The starting design is a helical minibinder of 81 residues. Its target is a PIN family toxin component of a toxin-antitoxin system from an Omnitrophica bacterium.

Target sequence: MRNNPWKVFIDTNVIISGLMSHTGASAVILDLGEAEEILIIINQHILVEADRIFLTKFPHLVDQFRYFIKNLSPLLLDDPKPKAVHAAQKIIEIGDAPILATLKSEKIDYFVTLDTKHFKTPQVTSYIETPILTPGEFLKKFQKFWEQSN

Starting binder: MSEFEELAEALADFRRRMREARSKGPIDREEAEQVVEEFRRRYRGPGFELLKRVIEKMFEKYAKRPSGFFLFAFFSSLYRV

Modelled complex:
Amino acid sequence: MRNNPWKVFIDTNVIISGLMSHTGASAVILDLGEAEEILIIINQHILVEADRIFLTKFPHLVDQFRYFIKNLSPLLLDDPKPKAVHAAQKIIEIGDAPILATLKSEKIDYFVTLDTKHFKTPQVTSYIETPILTPGEFLKKFQKFWEQSN
Amino acid sequence: MSEFEELAEALADFRRRMREARSKGPIDREEAEQVVEEFRRRYRGPGFELLKRVIEKMFEKYAKRPSGFFLFAFFSSLYRV
Repeated sequence: MRNNPWKVFIDTNVIISGLMSHTGASAVILDLGEAEEILIIINQHILVEADRIFLTKFPHLVDQFRYFIKNLSPLLLDDPKPKAVHAAQKIIEIGDAPILATLKSEKIDYFVTLDTKHFKTPQVTSYIETPILTPGEFLKKFQKFWEQSN
Repeated sequence: MSEFEELAEALADFRRRMREARSKGPIDREEAEQVVEEFRRRYRGPGFELLKRVIEKMFEKYAKRPSGFFLFAFFSSLYRV
């Protein structure tokens, strides 16, 4: 692991996209995590959601998905308490509230998602301090940082 | 945009090459270095050193687990070109 790696919270859509599309920015982010150049963080909500997608849409790949997660060894955060989720529901739709609540309570350097529409709103950006990036935006920033450090 | 797309494609090519080679067992560092050198000839962008770092880290991780061919099978079966 790098000394004090970037802590990167990733959305379910980044996990799915990175595993199913090997040439996109999401795939590179997963590779960076597997190579321990960044610390990938998820919570229980994201893990359960990703697992359900594989169980229902790609059942022939679910064992491979579960092995990938085990090998990646992401920092797995507990879901926030119901009170924190309810507070987040006032700001973002219910499906994303556990993510927003985690971003409020945890020290995370970047949140990466393909669906910035739901997260890049004045209400969300005034509620959390964590930068919200697409996979491409994240990679551009990380590559610049990496080049300056090496 | 083309900077990270080239890096992503190079890593995908690396995974494909390793999937093909891993049908014979774990891949040694010399073979990994040959793959990196091949991509050095093809890829001239600023991301080459990051590519090299990622490949080296993955080999270190998997070299410590020779009985972890389960991980190699997952890596090769999930990622497609």

Binder helix 1 lies along the target from His22 to Asp31, with its Arg15 forming a salt bridge to Asp31. In helix 3, Leu50 nestles against the target's Leu32, Phe142 and Trp146, while Arg53 pairs with the target's Glu37. Helix 4 reaches the target's Leu19, Gln64, Tyr67 and Asn71. All structures and effects described here are model predictions, untested by experiment.

Substitutions always refer to the binder. Each candidate is built on the working design, the best so far, and compared with it.

## Candidate 1

Under Arg53Gly, the interface is predicted to become much weaker. The binder has no reliable pose, and the candidate is dropped. Arg53, in helix 3, offers charge to the target's Glu37 and a long side chain to its Trp146. Glycine supplies neither and tends to loosen helices, which plausibly explains the loss.

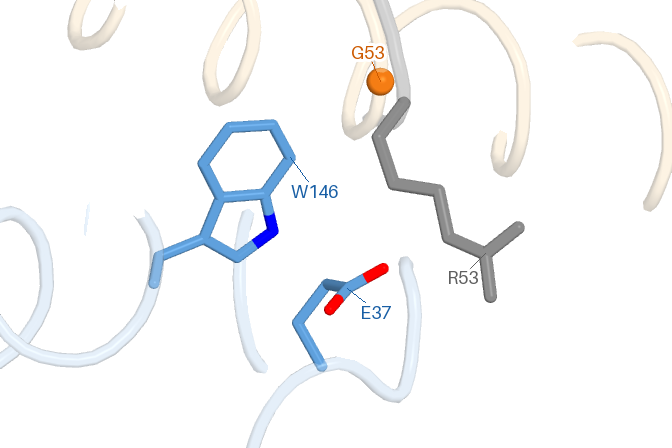
Arg53Gly beside the target's Glu37 and Trp146, with the old side chain gray, the new one orange and target residues blue. Here and below, any dashes link polar atoms that lie close in one sampled model; the text goes by what most predictions agree on, which may be fewer bonds.

## Candidate 2

The predicted annotation for Ala8Gly, Pro46Asn and Val54Phe is strongly affinity-reducing. No trustworthy pose emerges, so none is kept. Ala8 normally meets the target's Thr23, and Val54 its Ala35, while the loop residue Pro46 only grazes its Glu147. A ring may crowd position 54, but added flexibility from the other substitutions could also be responsible.

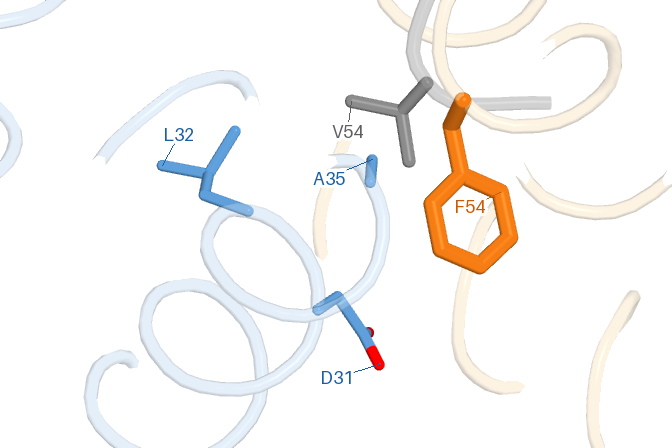
Val54Phe with the target's Asp31, Leu32 and Ala35.

## Candidate 3

Should Phe70Ser be adopted, the target is expected to be held about equally tightly. Neither side chain makes lasting contact from this loop position. The binder shifts, however: its Lys61 gains a salt bridge to the target's Glu36, while its Phe74 leaves the target's Gln64 and Tyr67. Gains and losses may cancel, and Phe70 stays.

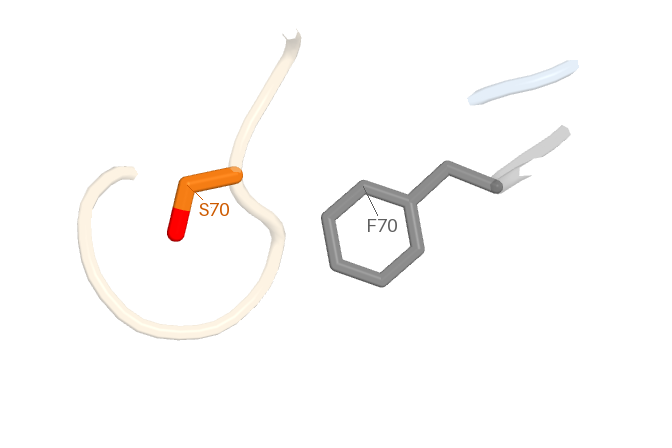
Phe70Ser, with the old binder overlaid on the new pose and no target residue near enough to draw.

## Candidate 4

Under Arg15Asn and Leu50Phe, the modelled interface becomes far weaker. The pose is uncertain and both are discarded. Asparagine lacks the charge and reach with which Arg15 engages the target's Asp31 and His22 backbone. Phenylalanine adds bulk where Leu50 fits against the target's Leu32, Phe142 and Trp146. Either could do the damage.

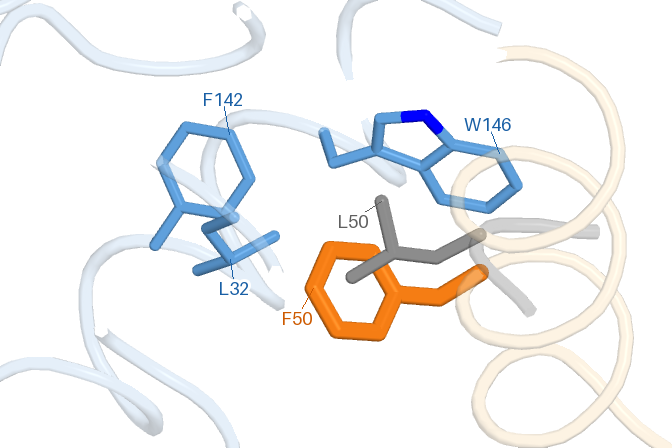
Leu50Phe with the target's Leu32, Phe142 and Trp146.

## Candidate 5

For Arg15Leu, Phe74Tyr and Arg80Gln, the computed annotation is strongly affinity-reducing. Again there is no dependable pose, and the working design stands. Leucine cannot form a salt bridge with the target's Asp31, making position 15 a suspect. Yet Phe74, beside the target's Gln64 and Tyr67, also gains a hydroxyl, and its effect cannot be separated. Arg80 has no regular contact to lose.

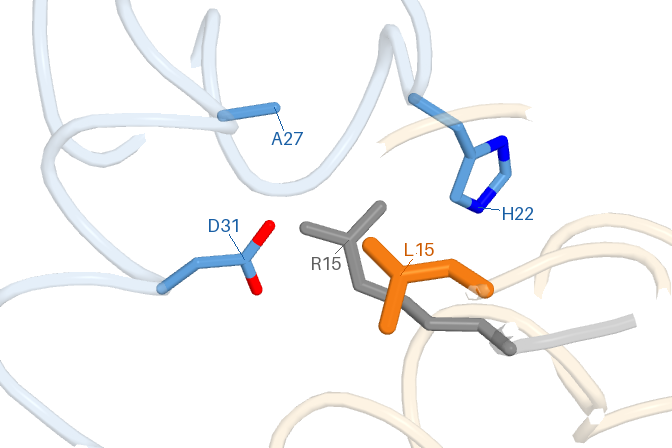
Arg15Leu with the target's His22, Ala27 and Asp31.

## Candidate 6

Should Leu11Met and Leu78Tyr be adopted, the target is predicted to be held more tightly. Both enter the working design, although their own contacts do not explain the gain. Met11 keeps the target's Asp31 but loses Val28, and Tyr78 only brushes the target's Leu19, against which leucine rested. The benefit may be indirect: binder Lys61 now pairs with the target's Glu36, and binder Arg80 reaches its His22.

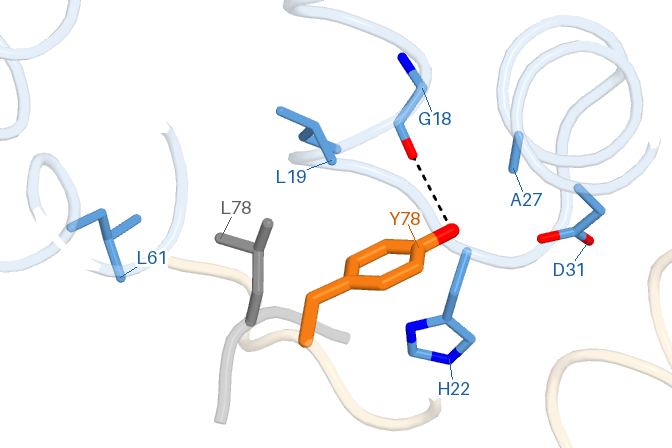
Leu78Tyr with nearby target residues, including Leu19, His22 and Leu61.

## Candidate 7

Under Arg15Glu, Arg53Gln and Val54Ile, the interface is expected to weaken. Glu15 puts a negative charge near the target's Asp31, turning attraction into likely repulsion. Gln53 still meets the target's Trp146, but its link to Glu37 is now only a hydrogen bond. Ile54 extends beyond the target's Ala35 to Asp31 and Leu32, while binder Leu50 loses Leu32. None is retained.

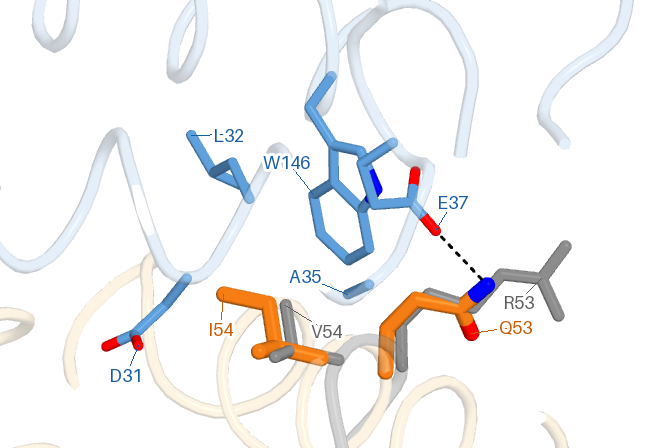
Arg53Gln and Val54Ile with the target's Asp31, Leu32, Ala35, Glu37 and Trp146.

## Candidate 8

The modelled annotation for Leu50Trp, Ser76Asn and Tyr79Phe is strongly affinity-reducing. With no credible pose, all are set aside. Tryptophan may be too large for the hydrophobic site Leu50 occupies. In helix 4, though, Tyr79 also loses its hydroxyl beside the target's Gln64, and Ser76, without a stable contact, grows larger, so the cause remains open.

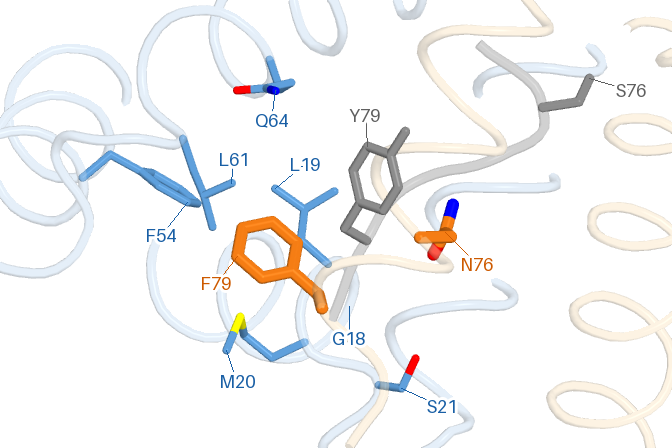
Tyr79Phe and Ser76Asn with target residues including Leu19, Met20, Ser21 and Gln64.

## Candidate 9

Should Phe4Glu be adopted, the computed hold on the target tightens. Phe4, early in helix 1, touches the target's Ala25 and Leu139; glutamate keeps Leu139 and trades Ala25 for Lys140. An acid probably suits that positive neighbour, although no salt bridge is seen. Binder Leu7 also reaches the target's Gln143, as does a backbone hydrogen bond from binder Gly47. Glu4 is carried forward.

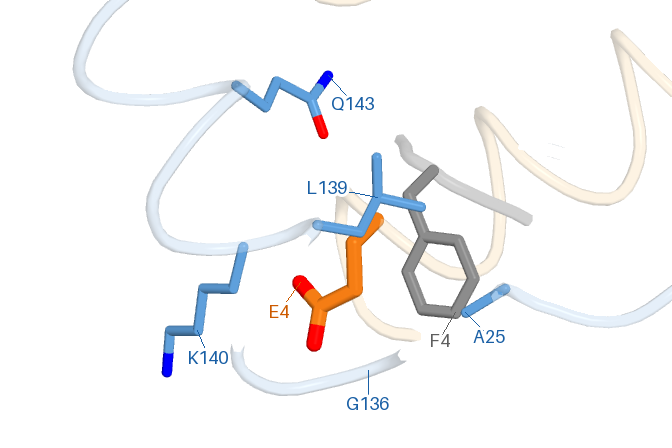
Phe4Glu with target residues including Ala25, Leu139, Lys140 and Gln143.

## Candidate 10

Under Ala8Ile and Arg16Glu, the predicted interface becomes neither stronger nor weaker. Alanine touches the target's Gly24, and isoleucine adds Ala25, Val28 and Leu139. Position 16, also in helix 1, has no persistent contact with either charge. A broader contact surface evidently does not guarantee a better design, and the pair is left out.

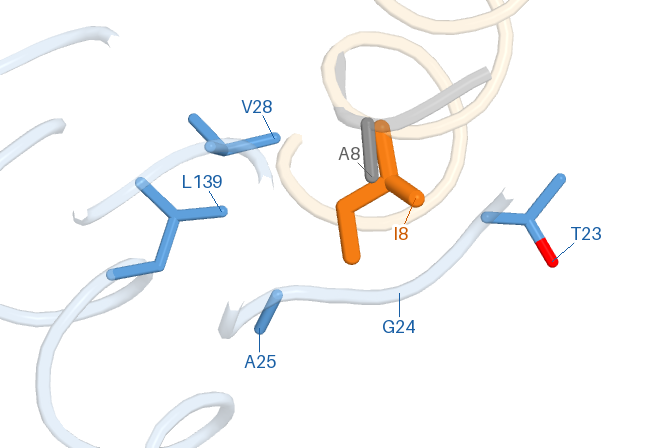
Ala8Ile with the target's Thr23, Gly24, Ala25, Val28 and Leu139.

## Candidate 11

For Glu49Lys and Leu50Phe, the predicted annotation is affinity-reducing. Lys49 lies against the target's Trp146, as glutamate does. Phe50 keeps leucine's partners and adds the target's Leu139 and Gln143, but the salt bridge from binder Arg53 to Glu37 disappears, and binder Glu4 loses Lys140. The ring may disturb the surrounding fit, or Lys49 may sit poorly near Arg53. Neither is kept.

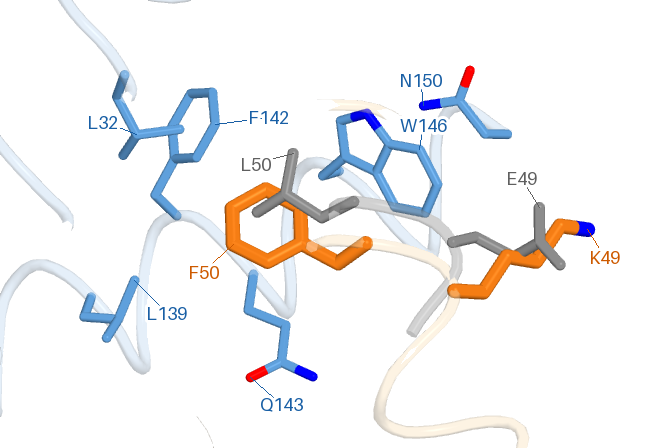
Leu50Phe and Glu49Lys with target residues including Leu32, Phe142 and Trp146.

## Candidate 12

Should Met11Phe, Glu49Gln and Glu60Asn be adopted, the target is expected to be held more tightly. All join the working design. Phe11 covers the target's Val28 and Asp31, as Met11 by now does, Gln49 stays on its Trp146, and Asn60 has no lasting partner. The new contacts come from binder Lys57, which hydrogen-bonds to the backbone of the target's Ala35 and Glu36 and leans on Glu37. Shedding negative charge near this acidic stretch may help, but no substitution is isolated.

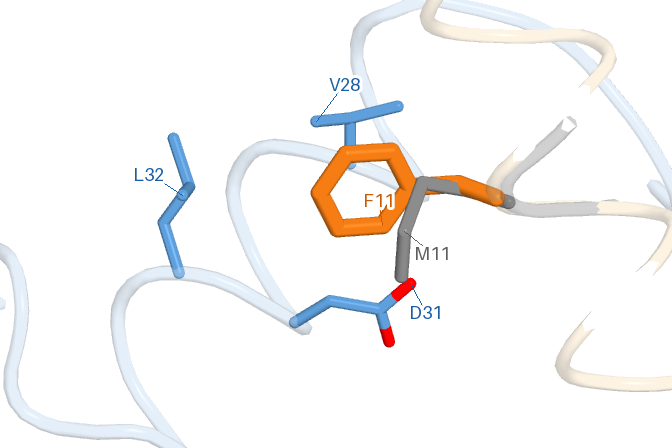
Met11Phe with the target's Val28, Asp31 and Leu32.

## Candidate 13

Under Pro46Leu and Met58Ile, the computed interface becomes much weaker. Position 46 still just skims the target's Glu147. In helix 3, Met58 spans the target's Asp31, Glu34 and Ala35, whereas the shorter, branched isoleucine misses Asp31. The binder moves, and its Lys57 loses the bond to the target's Glu36. Methionine's reach may matter, as may proline's rigidity, and both stay.

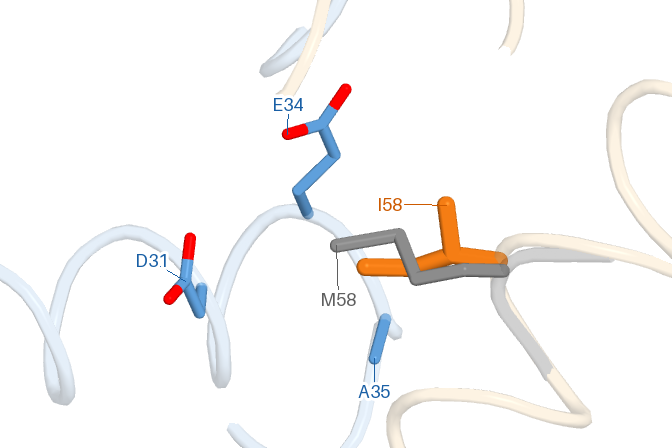
Met58Ile with the target's Asp31, Glu34 and Ala35.

## Candidate 14

The expected annotation for Arg15Lys, Arg16Glu and Pro46Leu is affinity-reducing. Lysine preserves the salt bridge to the target's Asp31 but loses the His22 backbone bond and the Ala27 contact, suggesting that arginine supplies more than charge. Glu16 and Leu46 make no steady contact, though the binder's Gly47, next to Leu46, loses its bond to the target's Gln143. The candidate is dropped.

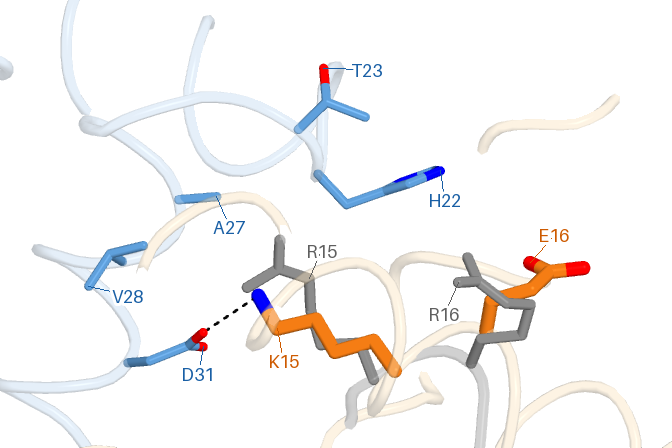
Arg15Lys and Arg16Glu with target residues including His22, Ala27 and Asp31.

## Candidate 15

Should Phe11Leu, Val54Ile and Leu71Thr be adopted, the modelled hold on the target becomes far weaker. Leu11 retains the target's Val28 and Asp31, but Ile54 exchanges the target's Ala35 for Leu32. In helix 4, the smaller, polar Thr71 keeps the target's Tyr67 and lets go of its Glu34 and Asn71. These changes may together unseat the helices, and none is carried forward.

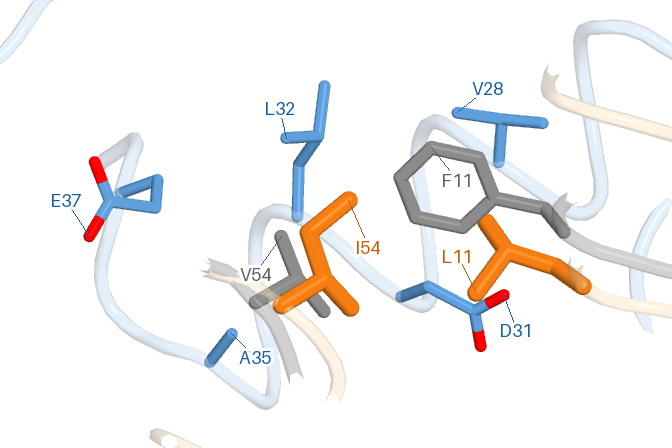
Val54Ile and Phe11Leu with target residues including Val28, Leu32 and Ala35.

## Candidate 16

Under Gln49Arg and Phe70Pro, the interface is predicted to stay about as strong. Arg49 keeps the target's Trp146 and adds a hydrogen bond to the backbone of its terminal Asn150. Pro70 grazes the target's Tyr67, where phenylalanine has no regular partner. A bond to a probably mobile chain end may be worth little. The working design is unchanged.

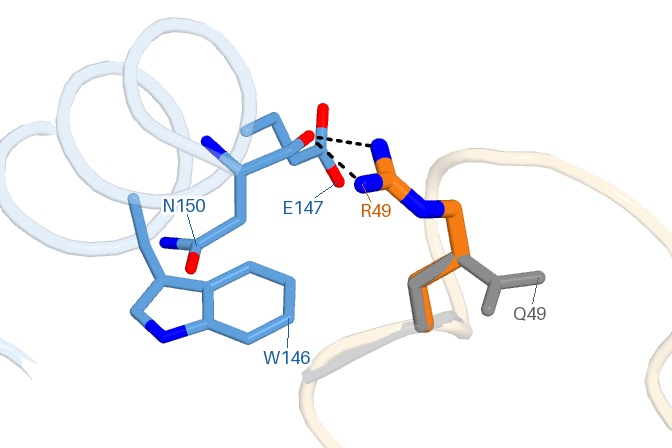
Gln49Arg with the target's Trp146, Glu147 and Asn150.

## Candidate 17

For Ser76Ala, the computed annotation is affinity-neutral. This helix 4 serine lightly touches the target's His22, and alanine does likewise while also brushing Leu19. Contacts elsewhere come and go, including loss of binder Arg15's bond to His22. The hydroxyl appears to contribute little, but removing it brings no clear gain, so Ser76 remains.

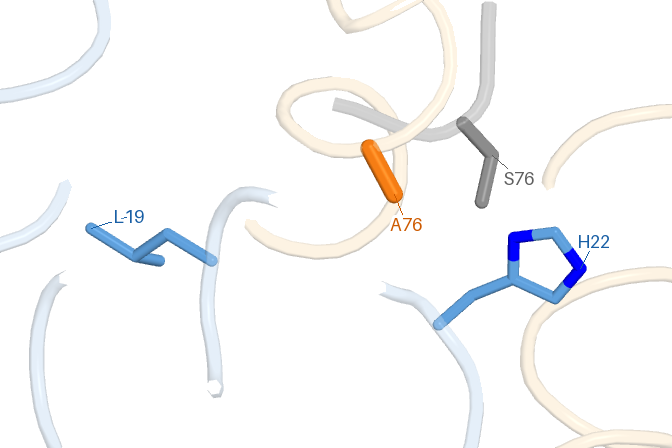
Ser76Ala with the target's Leu19 and His22.

## Candidate 18

Should Arg16Glu and Phe72Thr be adopted, the target is predicted to be held more tightly. Both are kept. Phe72, in helix 4, has no sustained contact, whereas threonine fits against the target's Leu30 and hydrogen-bonds to Asp31. The backbone of binder Phe70 and Leu71 now bonds to the target's Glu34, suggesting that a smaller side chain lets this segment approach. Glu16 still has no partner, so Thr72 is the likelier contributor, although it is never tried alone.

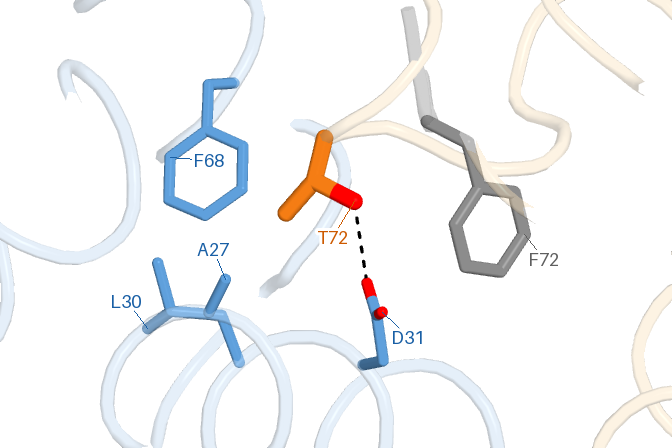
Phe72Thr with the target's Ala27, Leu30, Asp31 and Phe68.

## What the target wants

Candidate 18 is the best design overall, with a confidently modelled interface and far better predicted binding than the start. It carries Phe4Glu, Leu11Phe, Arg16Glu, Glu49Gln, Glu60Asn, Phe72Thr and Leu78Tyr.

Final binder: MSEEEELAEAFADFRERMREARSKGPIDREEAEQVVEEFRRRYRGPGFQLLKRVIEKMFNKYAKRPSGFFLTAFFSSYYRV

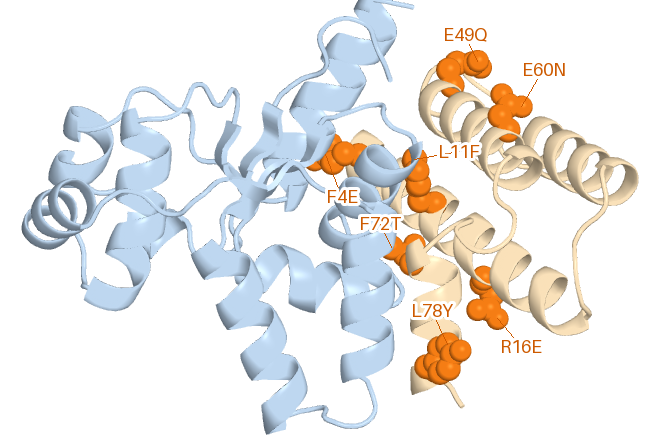
The final complex, with the target pale blue, the binder pale orange and side chains that differ from the start as orange spheres.

The predictions favor positive and polar groups facing the target's acidic stretch. Binder Arg15 and Thr72 engage Asp31, binder Arg53 and Lys57 pair with Glu37, and binder Lys61 pairs with Glu36. At binder position 4, near the target's Lys140, they prefer glutamate to phenylalanine.

They also favor well-sized hydrophobic side chains: binder Phe11 over the target's Val28, Leu50 against Leu32, Phe142 and Trp146, Val54 on Ala35, and Met58 along Asp31 and Glu34. In helix 4, binder Leu71 meets the target's Phe68 and Leu72, while Phe75 and Tyr79 cover its Leu19, Met20 and Leu61.

They argue against glycine at binder position 53 and, less directly, against replacing Arg15 or Pro46, enlarging Leu50 or Val54, or shortening Met58 or Leu71. Those latter warnings come from combined substitutions, so the share belonging to each remains uncertain.